Editing a minibinder against a cyanobacterial hexapeptide repeat transferase

The starting design is an 83-residue minibinder whose three helices lie along a long helix of its target, a transferase hexapeptide repeat containing protein from Cyanophyceae.

Target: MSEQELVARVAELEEKLDTTLKVVSKLVSALDSMRRGDPKFIFEMDLVKHSLCEAGYFENKPLEE

Starting design: MSWADIFKIMAKNLFKSLRSDVSVDDPELQKLIESLIDELEKALEDIVDAFESGRDDIDFEEEFEERMKVFKEKKKEIKKVVE

Predicted complex (target, then binder):
Amino acid sequence: MSEQELVARVAELEEKLDTTLKVVSKLVSALDSMRRGDPKFIFEMDLVKHSLCEAGYFENKPLEE
Amino acid sequence: MSWADIFKIMAKNLFKSLRSDVSVDDPELQKLIESLIDELEKALEDIVDAFESGRDDIDFEEEFEERMKVFKEKKKEIKKVVE
């Protein structure tokens, strides 16, 4: 494996970890809102769903396969 | 099915996909990545468990932020692999 291939892979890994952290942070916020009875958890869960689709975790995209 | 059950299923699927996406051949890098994923997964699982148990004595966002300080420090080590 070349150094260039390793650098590109590391950047990819960091991006995936950052994306996952953001999704989990939104999940934590949704749980907190739900515990408080704050109806914004509905919108927070929708944001999580869209974030997961954008990252490709659920393979559910609006117009593309 | 409860909301806690739904979150547990979502978390399981999320981390299964993440582990598949970030697999590498380098044993030291793989160990670091698995440690990062484990920390993130454990933090979420603990918060979901607290939610399911009806705890109101912790701030979920504050607890998560505190755990993510350790995660973010460890994540910086990934860049050192290429130095």
């Amino acid at each position: 494996m070349s150094e260039q291939e390793l650098v590109a892979r590391v950047a990819e890994l960091e991006e995936k970890l950052d994306t996952t952290l953001k999704v989990v942070s939104k999940l934590v916020s949704a749980l907190d809102s739900m515990r408080r009875g704050d109806p914004k958890f509905i919108f927070e869960m929708d944001l999580v769903k869209h974030s997961l689709c954008e990252a490709g975790y659920f393979e559910n995209k609006p117009l593309e396969e | 099915m409860s909301w806690a059950d739904i979150f547990k299923i979502m978390a399981k699927n999320l981390f299964k996909s993440l582990r598949s996406d970030v697999s590498v051949d380098d044993p030291e890098l793989q160990k670091l990545i698995e440690s990062l994923i484990d920390e993130l997964e454990k933090a979420l699982e603990d918060i979901v468990d607290a939610f399911e148990s009806g705890r109101d004595d912790i701030d979920f966002e504050e607890e998560f932020e505190e755990r993510m300080k350790v995660f973010k420090e460890k994540k910086k080590e990934i860049k050192k692999v290429v130095e």

Binder helices 2 and 3 follow a hydrophobic stripe running from target L6 to M34. Helix 1 also reaches across to target M45 and Y57. All structures and outcomes here are computed by a prediction model, not measured, and real binding may differ. Each variant is built on, and compared with, the working design, meaning the best so far.

1. N13I/I47L/V82P is predicted to be neutral, so the starting design remains the working design. Binder I13 settles against target F58 and binder L47 keeps target V28, while the proline gives up target V7 and V10. A gain and a loss may be cancelling.

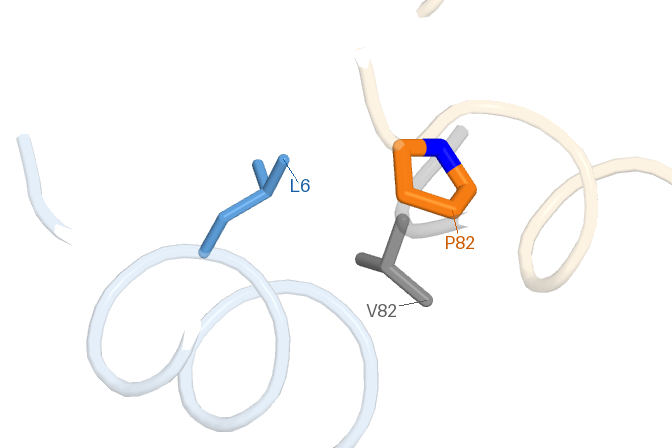
V82P near target L6, with the old binder overlaid on the new pose; old side chains are gray, new ones orange and target residues blue. Here and below, any dashes link polar atoms that lie close in one sampled model; the description keeps to bonds found in a majority of the models.

2. L14A/F51E is a poorer predicted binder and is dropped. The alanine trades target T20 and Y57 for L52. The glutamate loses target R35 and puts a charge against target L31 and M34, probably an uncomfortable setting.

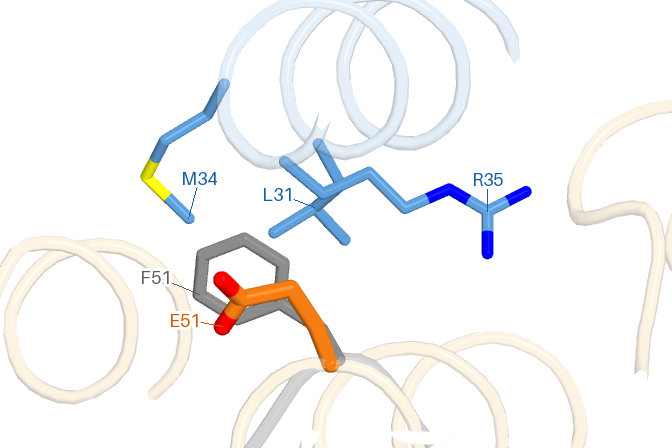
F51E beside target L31, M34 and R35.

3. L40F/E61R/F64P is predicted to be severely damaging. The binder can no longer be placed reliably, so there are no new contacts to read. Proline may disrupt helix 3 where binder F64 covered target L21, V24, S25 and V28, though the other edits could contribute.

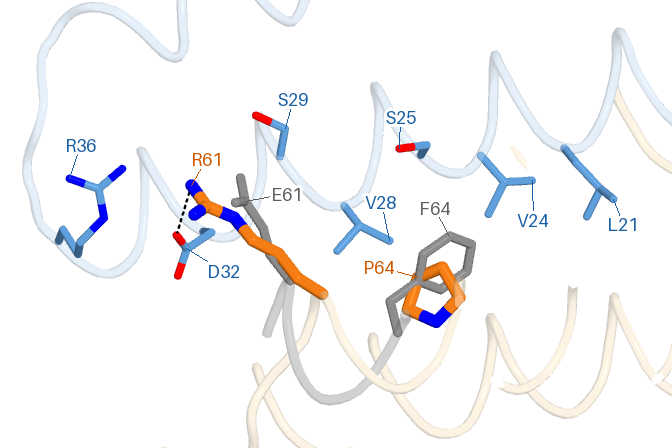
F64P and E61R with target L21, V24, S25, V28, S29 and D32.

4. R55H/F64L/I78R is predicted to be deleterious. The histidine preserves a backbone hydrogen bond to target R35, but the leucine falls short of target L21. The arginine leaves target V10 and forms a salt bridge with target E14, which may not repay the lost hydrophobic packing.

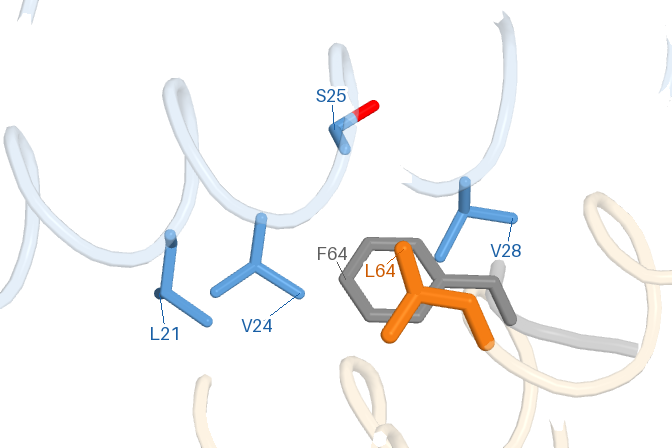
F64L against target L21, V24, S25 and V28.

5. F7I/V24L/K75V is predicted to be tolerated, but is not kept. Binder I7 loses target M34, binder L24 keeps the same partners, and binder V75 cannot form the salt bridge to target D18. Neither lost contact seems essential.

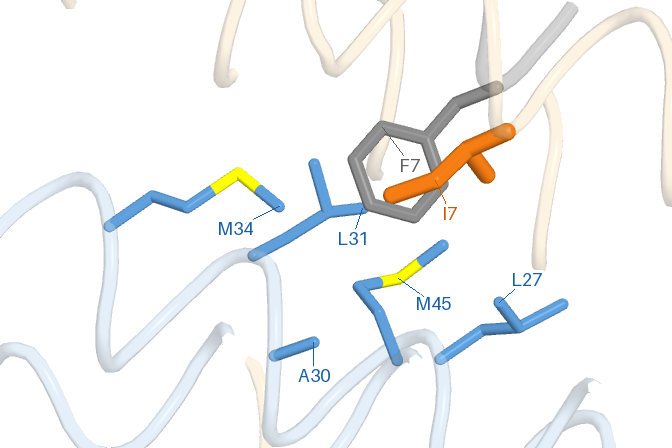
F7I among target L27, L31, M34 and M45.

6. For F15L/L18I/F71Y the prediction is neutral, and the working design stands. Binder L15 has no steady partner, binder I18 adds target Y57, and the new tyrosine hydrogen-bonds to the backbone of target L17. These contacts bring no evident net gain.

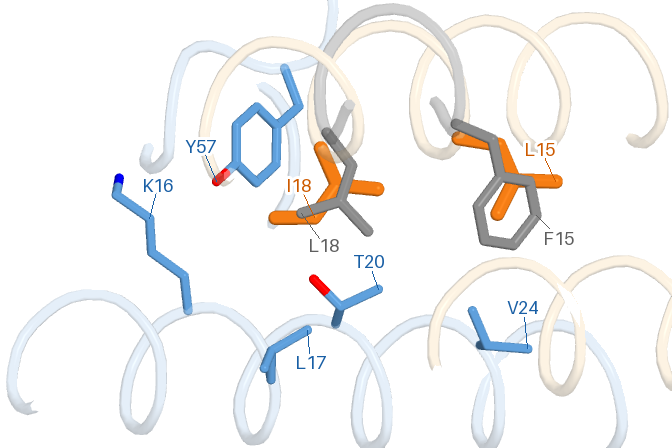
L18I and F15L near target T20, V24 and Y57.

7. L40Y/F51Y makes a poorer predicted binder. Binder Y51 retains the old partners, whereas binder Y40 loses target T20 and V24 and hydrogen-bonds to the backbone of target L17. A bulky polar ring may suit position 40 less well than leucine.

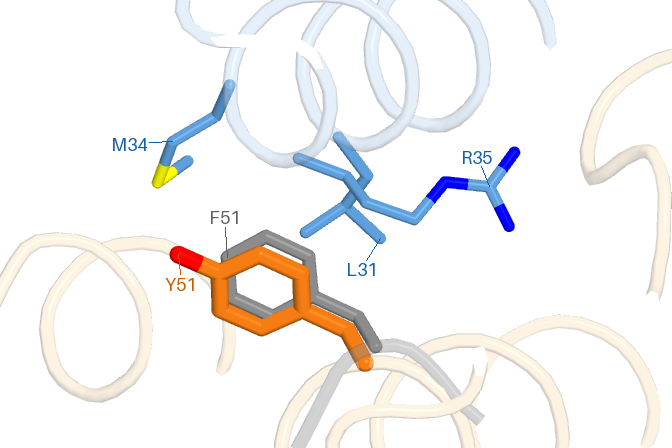
F51Y beside target L31, M34 and R35.

8. F7Q/I37V/E61P is predicted to be tolerated and is not carried forward. The glutamine retains most of the ring's partners and hydrogen-bonds to the backbone of target L27, while the valine still only grazes target L17. The proline removes both a hydrogen bond to target S29 and a like charge near target D32, perhaps an even trade.

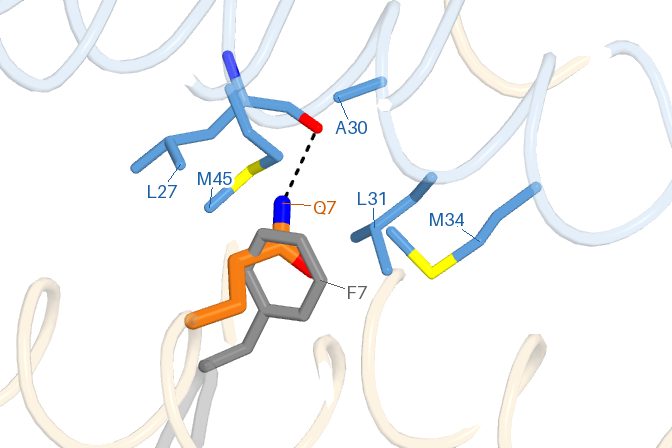
F7Q among target L27, L31, M34 and M45.

9. L40R/K79H/V82A is a far poorer predicted binder. The arginine abandons target T20, L21 and V24 for L17, and a charge on this hydrophobic stripe is a likely cost. The histidine gains a hydrogen bond to target E14, and the alanine loses target V7.

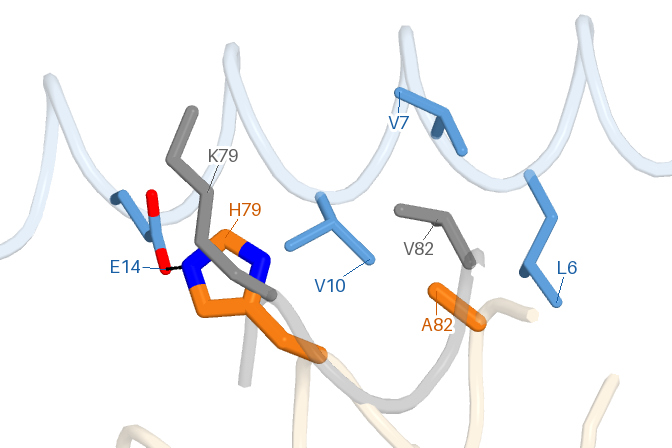
V82A and K79H with target L6, V7, V10 and E14.

10. F7T/D26S/F51L is predicted to be neutral, leaving the working design unchanged. The threonine retains only target L27, the leucine only target R35, and the serine has no lasting contact. New helix 1 packing on target M45, V48 and L52 may compensate.

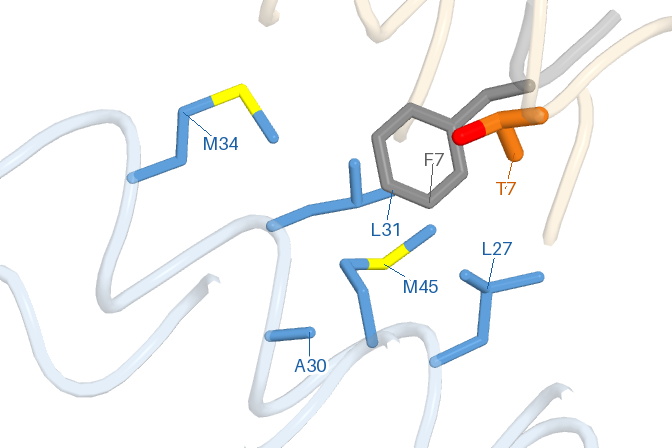
F7T with target L27, L31, M34 and M45.

11. F7V/A11G/S17Q is predicted to be beneficial and becomes the working design. The valine holds target L27, L31 and M45, the glutamine stays on target Y57, and the glycine has no steady partner. Binder W3 and I6 now reach target M45, and binder L14 reaches target V23. Smaller side chains may let helix 1 sit closer, but no single edit can be credited.

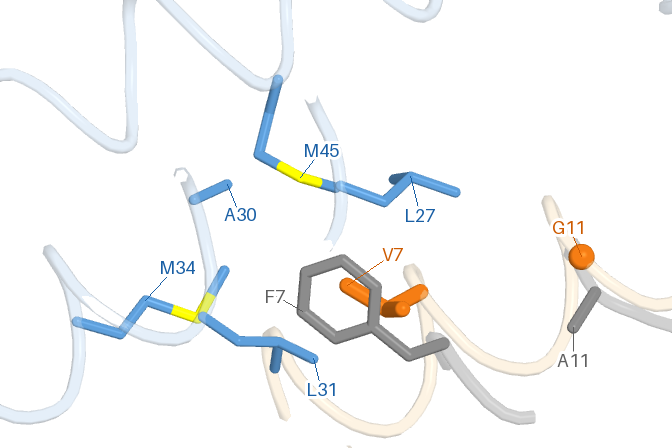
F7V and A11G with target L27, A30, L31, M34 and M45.

12. D21Y/F51W is predicted to be deleterious. The tyrosine gains a hydrogen bond to target E12 but forfeits the salt bridge with target K16. The tryptophan hydrogen-bonds to the backbone of target L31 and leaves target R35. The old interactions were apparently worth more.

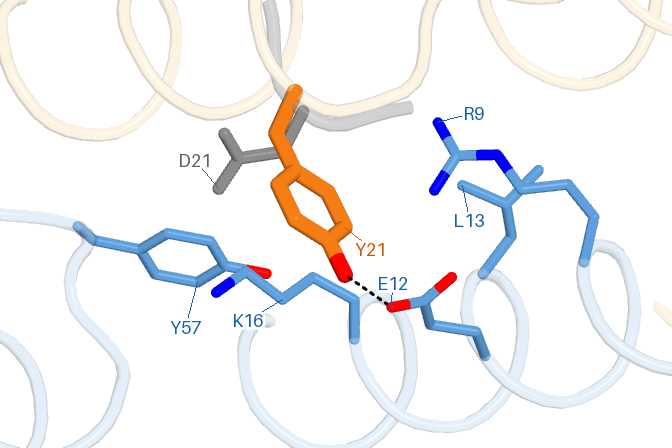
D21Y among target R9, E12, L13, K16 and Y57.

13. N13I/L18V/I58R is a better predicted binder, and all three edits are kept. Binder I13 lies against target Y57 and F58, binder V18 exchanges target K16 for Y57, and binder D21 gains a hydrogen bond to that tyrosine. The arginine only brushes target R35. Closer engagement of the target's aromatic loop is a plausible cause, although N13I was also in neutral variant 1.

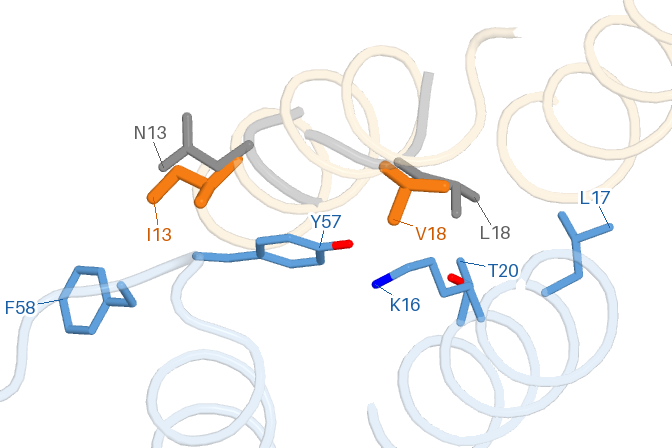
L18V and N13I near target K16, T20, Y57 and F58.

14. M10F/E83Q is predicted to be advantageous and joins the working design. Binder F10 meets the same target residues as the methionine did (L27, M45, V48, K49 and L52), and binder position 83 has no stable contact either way. The contacts do not explain the gain, though a rigid ring may fill this pocket better.

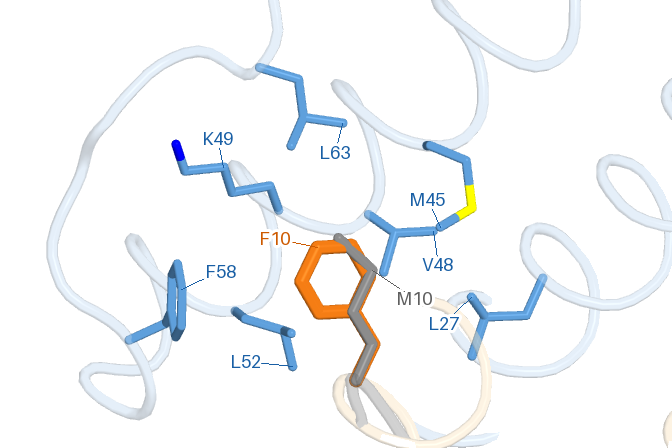
M10F among target L27, M45, V48, K49 and L52.

15. V48A/F51V/I78L is predicted to be strongly deleterious. The alanine meets target L31, but the valine loses target M34 and the leucine loses target V10. Binder F60 also slips off target L31, suggesting looser packing at both ends of the long helix.

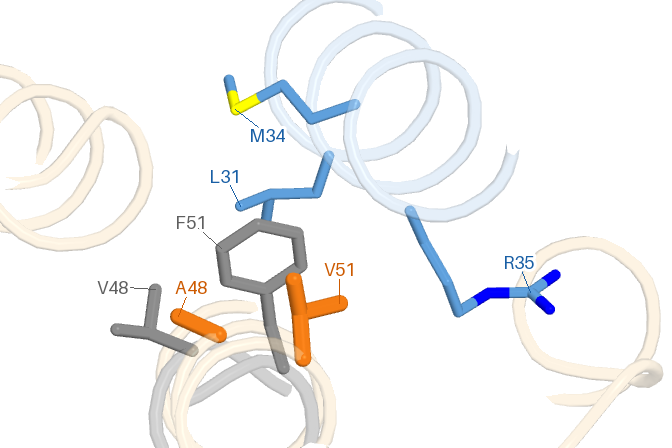
F51V and V48A beside target L31, M34 and R35.

16. F10R/F51L/K75R gives a much poorer predicted binder. Binder R10 vacates the largely hydrophobic pocket and merely skims target F58. That is the likeliest cause, since F51L was tolerated in variant 10 and binder R75 keeps the salt bridge to target D18.

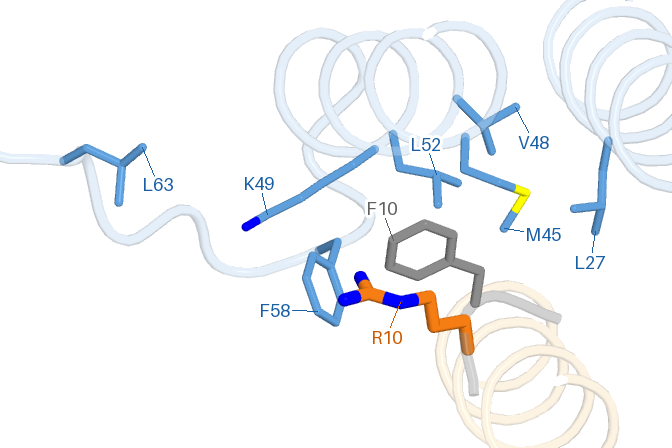
F10R with target L27, M45, V48, K49, L52 and F58.

17. V22R/V82P is predicted to be damaging. The arginine loses target L13 and K16, and neighbouring binder D21 loses its hydrogen bonds to target R9 and Y57. The proline drops target V7, but its tolerance in variant 1 points toward position 22.

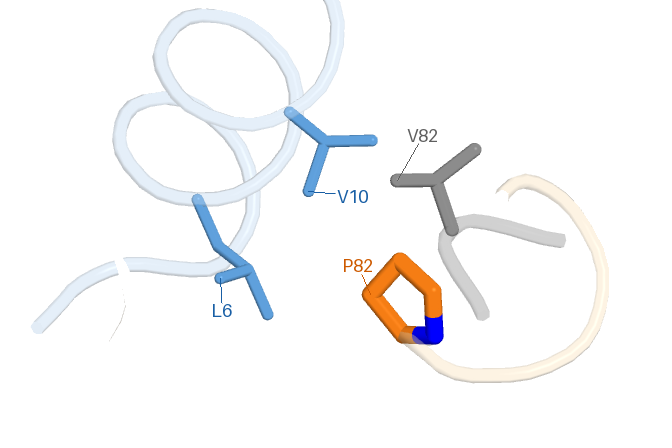
V82P near target L6 and V10, with the old binder overlaid on the new pose.

18. V7F/V18H is predicted to be severely damaging. Both side chains gain contacts: the phenylalanine reaches target M34, and the histidine hydrogen-bonds to target T20 and Y57. Yet binder I6 and F10 lose target M45, and binder L14 loses target V23, as though the extra bulk props helix 1 away.

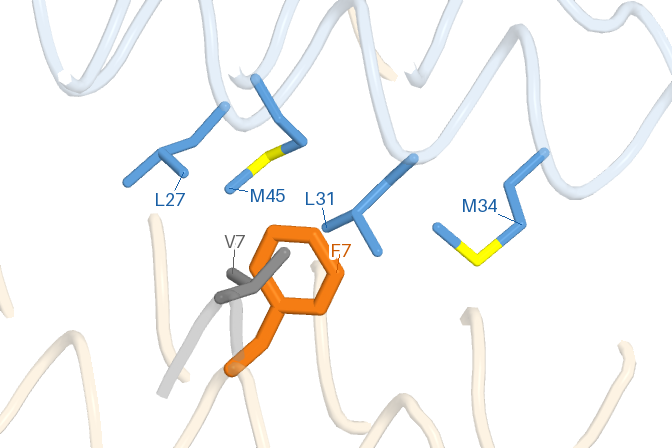
V7F among target L27, L31, M34 and M45.

The best design overall is variant 14, which carries F7V/M10F/A11G/N13I/S17Q/L18V/I58R/E83Q. It is a far better predicted binder than the start, and its interface is modelled with confidence.

Final design: MSWADIVKIFGKILFKQVRSDVSVDDPELQKLIESLIDELEKALEDIVDAFESGRDDRDFEEEFEERMKVFKEKKKEIKKVVQ

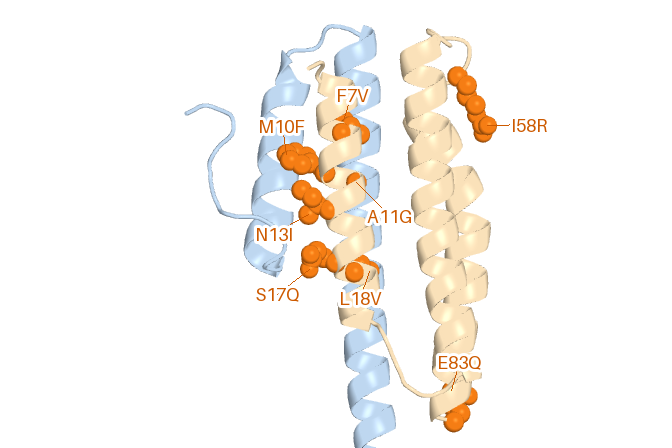
The final complex, with the target pale blue, the binder pale orange and side chains that differ from the start as orange spheres.

The predictions favor a binder whose first helix fits closely against the target, although edits always came in groups, so individual preferences are inferred. That means an aromatic residue at binder position 10 for the pocket around target L27, M45 and L52, small residues at binder positions 7 and 11, and branched hydrophobic ones at 13 and 18 beside target Y57. Binder D21 supplies a negative charge for target K16, with binder V22 covering target L13. Along the target's long helix, the predictions favor keeping the binder's hydrophobic L40, F51, F64 and I78. They disfavor arginine at binder positions 10, 22, 40 and 78, proline at 64, and added bulk at 7 and 18 together. New hydrogen bonds do not appear to make up for lost hydrophobic packing.